Interviewer: The site is an open surface of greasy side chains mixed with charges and exposed backbone, so a binder has to cover the first without stranding the rest. It belongs to the molybdopterin synthase sulfur carrier subunit from Dictyostelia.

The target sequence is MSTTDTTTDKPNTIEIKCLLFAKVKEMILGEHSKDDSVIVNLPANKCTTHQLISELKLKYPNISNLLDVCMVAVNLEYIDRSNDLEIKKRDEVAIIPPVSGG

The starting binder, a 92-residue helical minibinder, is SRELREIFNRQERIVVEAARRRGAEEAIRKARFYIRIARSYLEDDPEEAVRVLERGGGALVRVLRDALREYLAGRSRVFARDFLERLREIFD

Here is the predicted structure of the unmutated complex.
Amino acid sequence: MSTTDTTTDKPNTIEIKCLLFAKVKEMILGEHSKDDSVIVNLPANKCTTHQLISELKLKYPNISNLLDVCMVAVNLEYIDRSNDLEIKKRDEVAIIPPVSGG
Amino acid sequence: SRELREIFNRQERIVVEAARRRGAEEAIRKARFYIRIARSYLEDDPEEAVRVLERGGGALVRVLRDALREYLAGRSRVFARDFLERLREIFD
């Protein structure tokens, strides 16, 4: 194998904008952040909703359990999380935690 | 409360119907998304509902945000006299 294959200048990842809400936003960006989103790089050949959640859990392990109970929306439409759906590079994905019951 | 949710839903219907009459379907789609998120916080964290509506950024969502703020501050019922004037400004 040639690890010297210099095609690494081609992107093998897709940048996906994730809109963060409530507790998820606070724990990832901080309570007073002016930002509302993060960019997550996903493999171009596995740019899906399940892969996105996996990357978020890897990057932010302290909210892994919270991420499991969030609603997810792709391009302004709520999705069924049991389905692993393709994310297009122009899509925005929203991570919406449940209301904090107190 | 249940009363707050009912007032919010009525105000939303007014905003959405006015935008639909103007053929603003993409603005409606975006507004409905943020309004649905805000609605999920109304009963237990109404300040978070306000913050969500602030993020929506569109004129329709801001009218609803301002009405909610006035209600939470005790200064107005959700149908404050300037609510309809602000809707007219959006659609004139």
């Amino acid at each position: 194998m040639s690890t010297t294959d210099t095609t690494t200048d081609k992107p093998n990842t897709i940048e996906i904008k994730c809109l963060l809400f409530a507790k998820v936003k606070e724990m990832i960006l901080g309570e007073h952040s002016k930002d509302d989103s993060v960019i997550v790089n996903l493999p171009a050949n596995k740019c899906t909703t399940h892969q996105l959640i996996s990357e978020l859990k890897l990057k932010y392990p302290n909210i892994s359990n919270l991420l499991d109970v969030c609603m997810v929306a792709v391009n302004l439409e709520y999705i069924d999380r049991s389905n692993d759906l393709e994310i297009k590079k122009r899509d925005e994905v929203a991570i919406i935690p449940p209301v904090s019951g107190g | 409360s249940r009363e707050l949710r009912e007032i919010f839903n009525r105000q939303e219907r007014i905003v959405v119907e006015a935008a639909r009459r103007r053929g603003a379907e993409e603005a409606i789609r975006k507004a409905r998304f943020y309004i649905r998120i805000a609605r999920s916080y109304l009963e237990d964290d109404p300040e978070e509902a306000v913050r969500v509506l602030e993020r929506g950024g569109g004129a329709l969502v801001r009218v609803l945000r301002d009405a909610l703020r006035e209600y939470l501050a005790g200064r107005s019922r959700v149908f404050a006299r300037d609510f309809l004037e602000r809707l007219r400004e959006i659609f004139d």

How do they meet?

Designer: Every structure and outcome here is a computational estimate, and none has been measured. On the binder's second helix, F33 lies against the target's A73, L76, Y78 and A94, while Y34 and I37 meet target F21. On the third helix, V52 also touches F21, and R55 forms a salt bridge with target D36. This design is our first baseline.

Interviewer: Rate K30R, F33Y, V52E and R55Y as a modification to the binder.

Designer: Very harmful, most likely. No reliable complex emerges, so I can only reason from the old contacts. V52E puts a charge beside target F21, F33Y brings a hydroxyl to a largely nonpolar patch, and R55Y removes the salt bridge. Any could contribute.

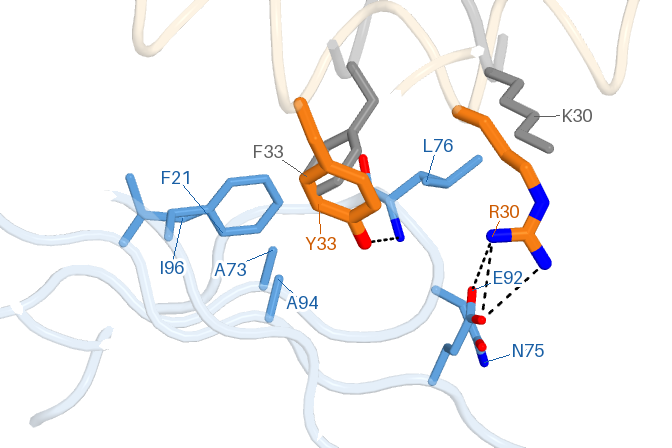
F33Y and K30R near target F21, L76 and A94, with old side chains gray, new ones orange and target residues blue. Dashes in these pictures mark polar contacts in a single prediction; the text counts only contacts that most of the models share.

Interviewer: Verdict on S40R, V52I and R55Q?

Designer: Beneficial, by prediction, and this becomes the baseline. Binder S40 hardly reaches target V99, whereas arginine lies along M71 and V99 and hydrogen-bonds to the P97 backbone, a bond binder Y41 gives up. I52 stays on target F21. Q55 loses the salt bridge but keeps the hydrogen bond to the target's L20 backbone. Arginine's longer reach may help, though the swaps share the credit.

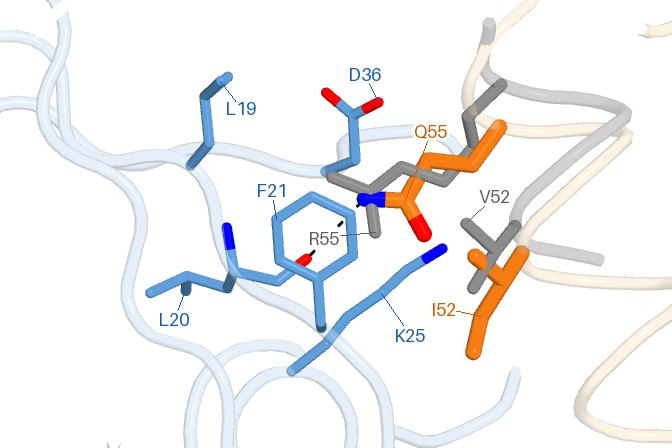
R55Q and V52I beside target L20, F21 and D36.

Interviewer: Would F33M, I37V, E70R and I90L strengthen the predicted grip?

Designer: No, the predicted grip weakens sharply. Methionine gains target L19 but loses Y78, and valine keeps F21 and I96. Binder R29 loses its links to target N75 and E77 as other contacts form. The two fourth-helix swaps make no lasting target contact. These changes don't readily explain so large a drop.

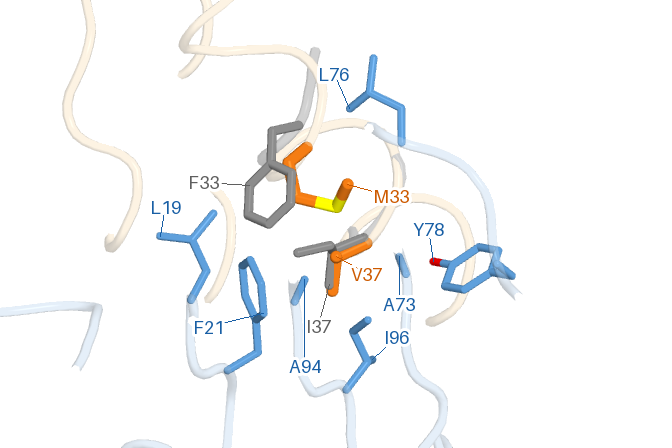
F33M and I37V near target L19, F21 and Y78, with the old binder laid onto the new pose.

Interviewer: Is the K30T, R40Y and Y41T variant worth synthesizing, going by predicted binding?

Designer: No, it is predicted to bind far worse, and its placement is uncertain. In the baseline, K30 touches target L76, R40 covers M71 and V99, and Y41 meets A22 and V99. Short threonines may fall out of reach, and a rigid tyrosine may not follow arginine's path.

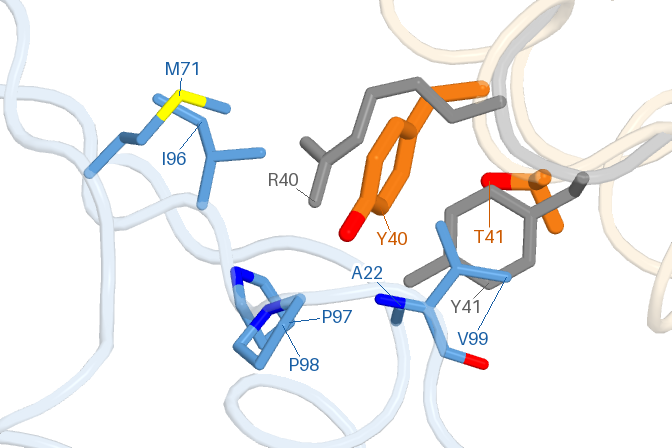
R40Y and Y41T near target M71, P97 and V99, with the variant laid onto the earlier pose.

Interviewer: Up, down or flat for I7F, F33I, I37V and D44A?

Designer: Up, in the prediction, so all four carry forward. I33 gives up target A73 and Y78, gains L19 and E92, and keeps F21, L76 and A94. A compact, branched side chain may sit well on those strands. V37 retains target F21 and I96, A44 only grazes the target's tail, and F7 lies outside the interface. Binder Y34 gains a hydrogen bond to target D36. Since I37V also appears in a losing variant, it is no guarantee of improvement.

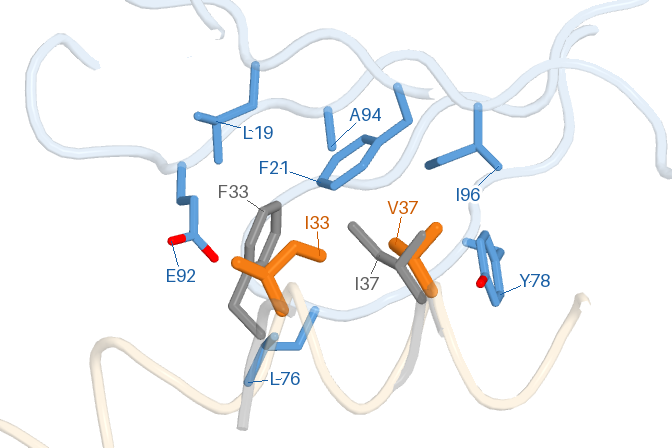
F33I and I37V near target L19, F21, E92 and I96, with the old binder laid onto the new pose.

Interviewer: Are R10D, R36L, A59V and G74A an improvement or a regression?

Designer: A predicted improvement, and the new baseline. Only binder position 36 has steady target contacts. Leucine drops arginine's hydrogen bond to the target's L76 backbone but still rests on L76 and Y78, plausibly a good home for a nonpolar group. Binder Y41 also gains target I96. The other swaps could help by changing the binder's own stability.

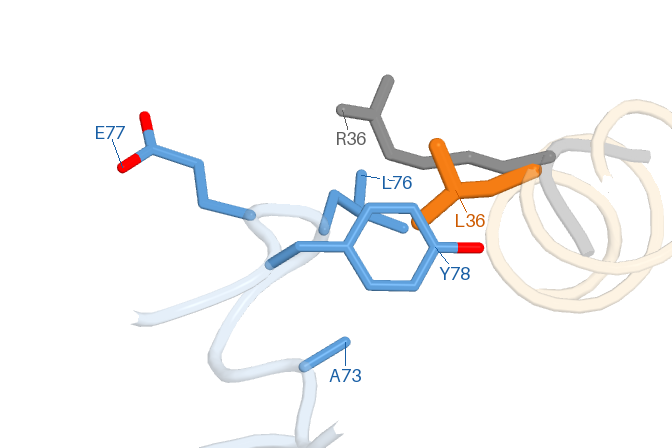
R36L beside target L76 and Y78.

Interviewer: How would you rate V37G, R40M and E48V?

Designer: Most likely very harmful, with no dependable binding geometry. Glycine removes the side chain that meets target F21 and I96, and it tends to loosen helices. Methionine replaces the arginine spanning target M71, Y78 and V99, and valine shortens the residue touching A22. I suspect the glycine, but it isn't tested alone.

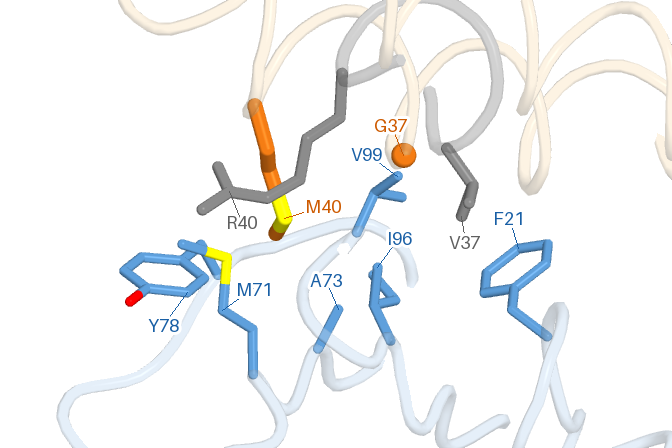
R40M and V37G near target F21, M71, I96 and V99.

Interviewer: Your verdict on I33F, Y41I, E48D and I52L?

Designer: Strongly detrimental, as modelled, and the complex is too uncertain to read. Baseline Y41 touches target I96 and V99 and hydrogen-bonds to the P97 backbone, which isoleucine's side chain cannot do. The other swaps keep their general chemistry but change shape against target L19, A22 and F21, which may also matter.

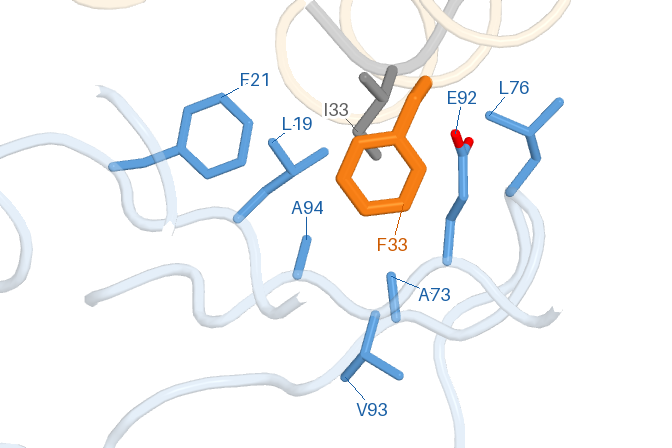
I33F among target L19, F21, L76 and A94.

Interviewer: Would R32H, Y34L and E48K be expected to tighten the hold?

Designer: No, the expected hold is much weaker, and no convincing arrangement appears. Leucine cannot replace Y34's hydrogen bond to target D36. Histidine may not reach target L76 as R32 does, and E48K reverses the charge beside target A22.

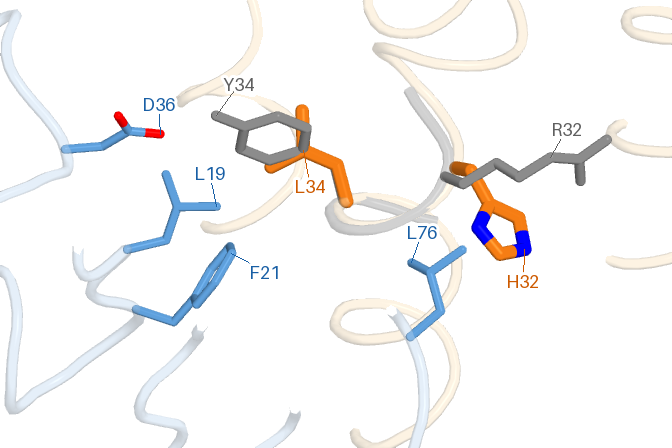
Y34L and R32H near target F21, D36 and L76, with the variant laid onto the earlier pose.

Interviewer: Is R32E, L36A and A44L a combination worth making?

Designer: No, it is expected to bind much worse. E32 still touches target L76, and L44 now rests on V99, but A36 loses both L76 and Y78. Binder I33, R40 and Y41 each shed a contact too. Extra bulk near the target's tail apparently fails to make up for these losses.

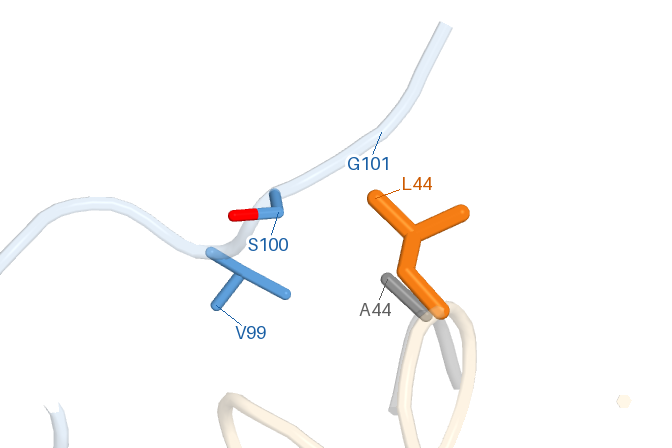
A44L beside target V99, S100 and G101.

Interviewer: Up, down or flat with I33L, R40E and A44I?

Designer: Far down, by prediction, with no trustworthy structure. Leucine moves the branch point of the side chain lying on target L19, F21 and A94. Glutamate is shorter than arginine and may bring its charge too close to target M71 and V99. Isoleucine adds bulk near the target's tail.

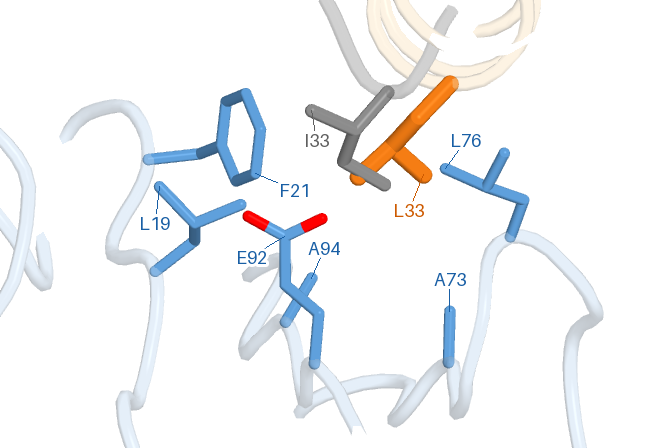
I33L among target L19, F21, L76 and A94.

Interviewer: Improvement or regression for I33M, L36E, V37A and E89A?

Designer: A large predicted regression. M33 trades target L19 and E92 for A73 and Y78. Binder E36 keeps Y78 but loses L76, and A37 leaves F21 and only brushes I96. Binder Y34 also loses its hydrogen bond to target D36, while A89 is away from the interface. Thinner nonpolar coverage is a plausible cause.

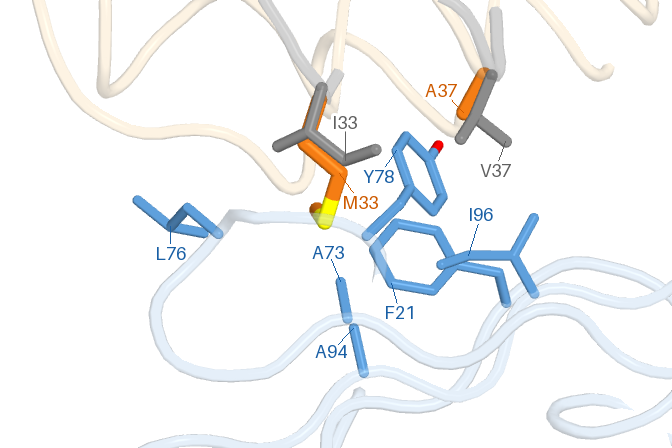
I33M and V37A near target F21, Y78 and I96, with the old binder laid onto the new pose.

Interviewer: Rate Y34F, V37I and A44R.

Designer: Very harmful, in all likelihood. F34 keeps target F21 but, without a hydroxyl, loses the hydrogen bond to D36. Binder Q55 loses its bond to that aspartate too. I37 keeps valine's partners and R44 reaches target V99, but binder I33 slips off F21. This suggests that the polar links matter, though the hydroxyl isn't the only change.

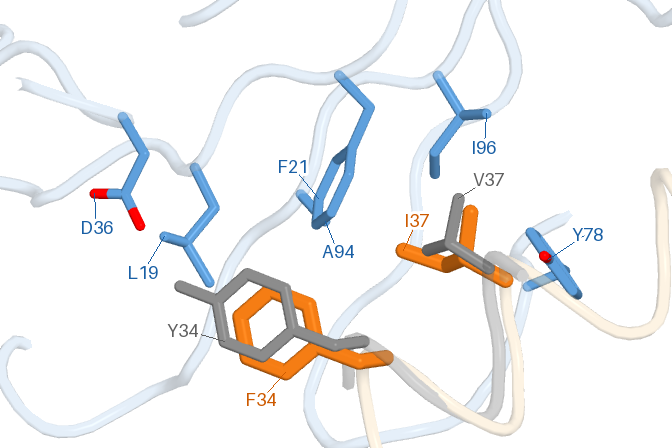
V37I and Y34F near target F21, D36 and I96.

Interviewer: And the verdict on I33F, V37I, R40S and Q55R?

Designer: Heavily detrimental, in the model. All four restore starting residues. R55 regains the salt bridge to target D36, and I37 keeps its contacts, but F33 leaves L19, F21, E92 and A94. S40 scarcely reaches the target, and binder Y34 loses its hydrogen bond. The salt bridge doesn't appear to compensate.

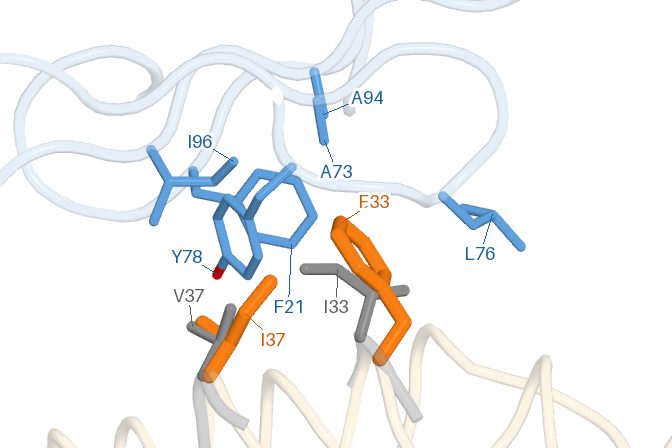
I33F and V37I near target F21, L76 and Y78, with the old binder laid onto the new pose.

Interviewer: Would R32M, I33T, Y34N and R40L strengthen the modelled binding?

Designer: No, predicted binding falls steeply. M32 holds on to target L76. T33 gains a hydrogen bond to target E92 but loses L76 and A94, N34 loses D36 and just skims F21, and L40 misses Y78. The new polar bond seems a poor trade for so much lost contact.

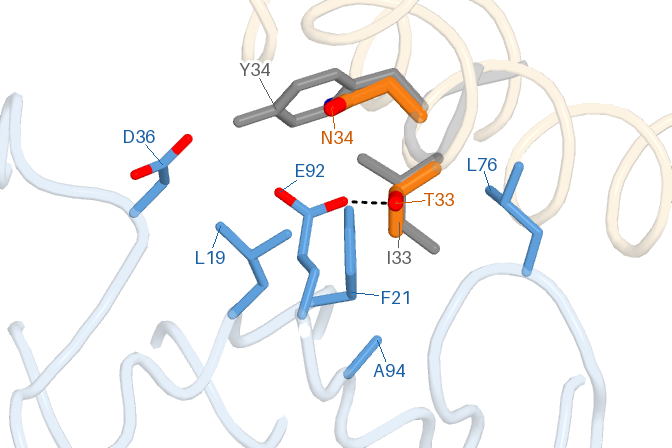
I33T and Y34N near target L19, F21, D36 and E92.

Interviewer: Is the I33V, L36A and A44N variant worth synthesizing?

Designer: No, its computed binding is far worse, and the model can't place it with confidence. The first two swaps trim side chains that share target L76, possibly leaving gaps. Asparagine adds a polar group where alanine only grazes the target's tail.

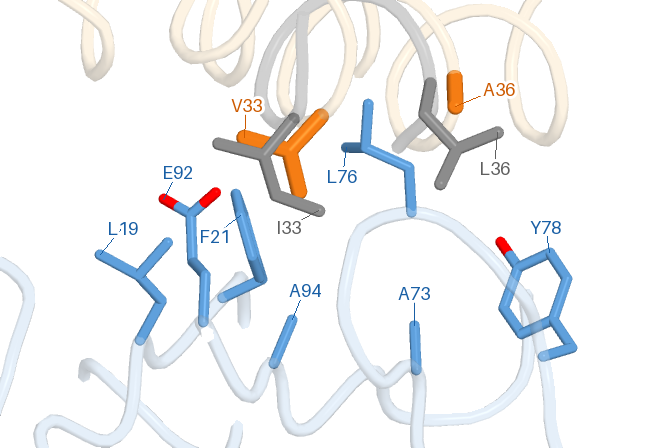
I33V and L36A near target L19, L76 and Y78.

Interviewer: Up, down or flat for I33L, Y34Q, I52A and Q55R?

Designer: Well down, as computed, again without a credible complex. All four original residues touch target F21, and two hydrogen-bond to D36. Removing the tyrosine ring and shrinking I52 may uncover F21, although the individual effects can't be separated.

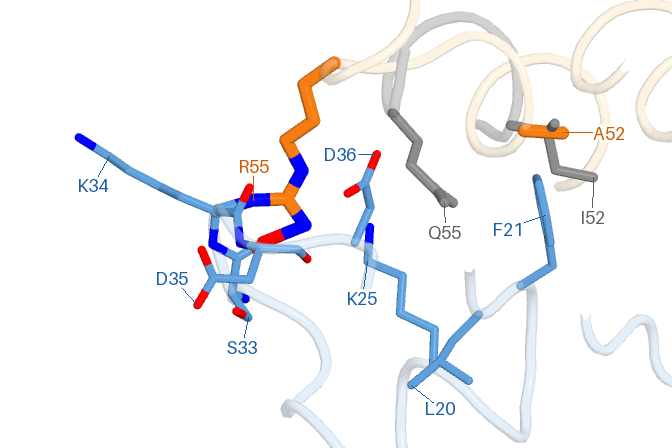
Q55R and I52A near target L20, F21, K25 and D36.

Interviewer: Which design comes out best overall?

Designer: The baseline from the sixth trial, which has a confidently modelled interface and is predicted to bind far better than the start. It carries I7F, R10D, F33I, R36L, I37V, S40R, D44A, V52I, R55Q, A59V and G74A.

Its sequence is SRELREFFNDQERIVVEAARRRGAEEAIRKARIYILVARRYLEADPEEAVRILEQGGGVLVRVLRDALREYLAARSRVFARDFLERLREIFD

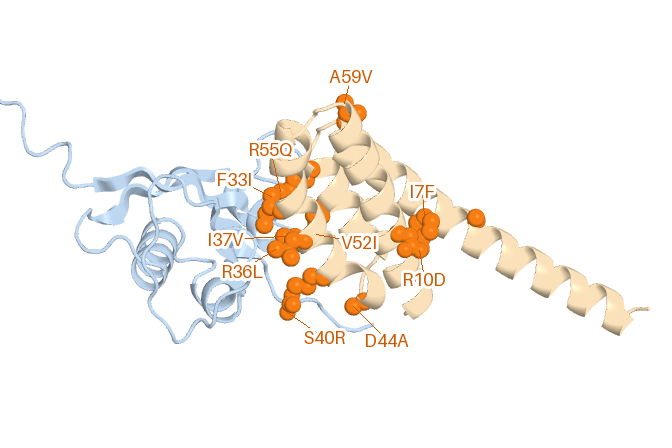
The whole final complex, with the target pale blue, the binder pale orange and side chains that differ from the start as orange spheres.

Interviewer: So what does this target want from a binder?

Designer: The predictions favor close nonpolar coverage of target F21 and the neighboring strands, using isoleucine at binder positions 33 and 52 and valine at 37. They favor leucine at binder 36 against target L76 and Y78, with R32 alongside, and a long arginine at 40 across target M71, Y78 and V99.

Around that patch, they favor residues that combine surface contact with hydrogen bonding: binder Y34 to target D36, Y41 to the P97 backbone, and Q55 to D36 and the L20 backbone. Binder E48 touches target A22, and position 44 stays small.

They argue against trimming the central nonpolar side chains, putting acids at binder 36, 40 or 52, replacing either interface tyrosine, or enlarging A44. Every trial combines swaps, so each of these preferences is an inference from groups of changes.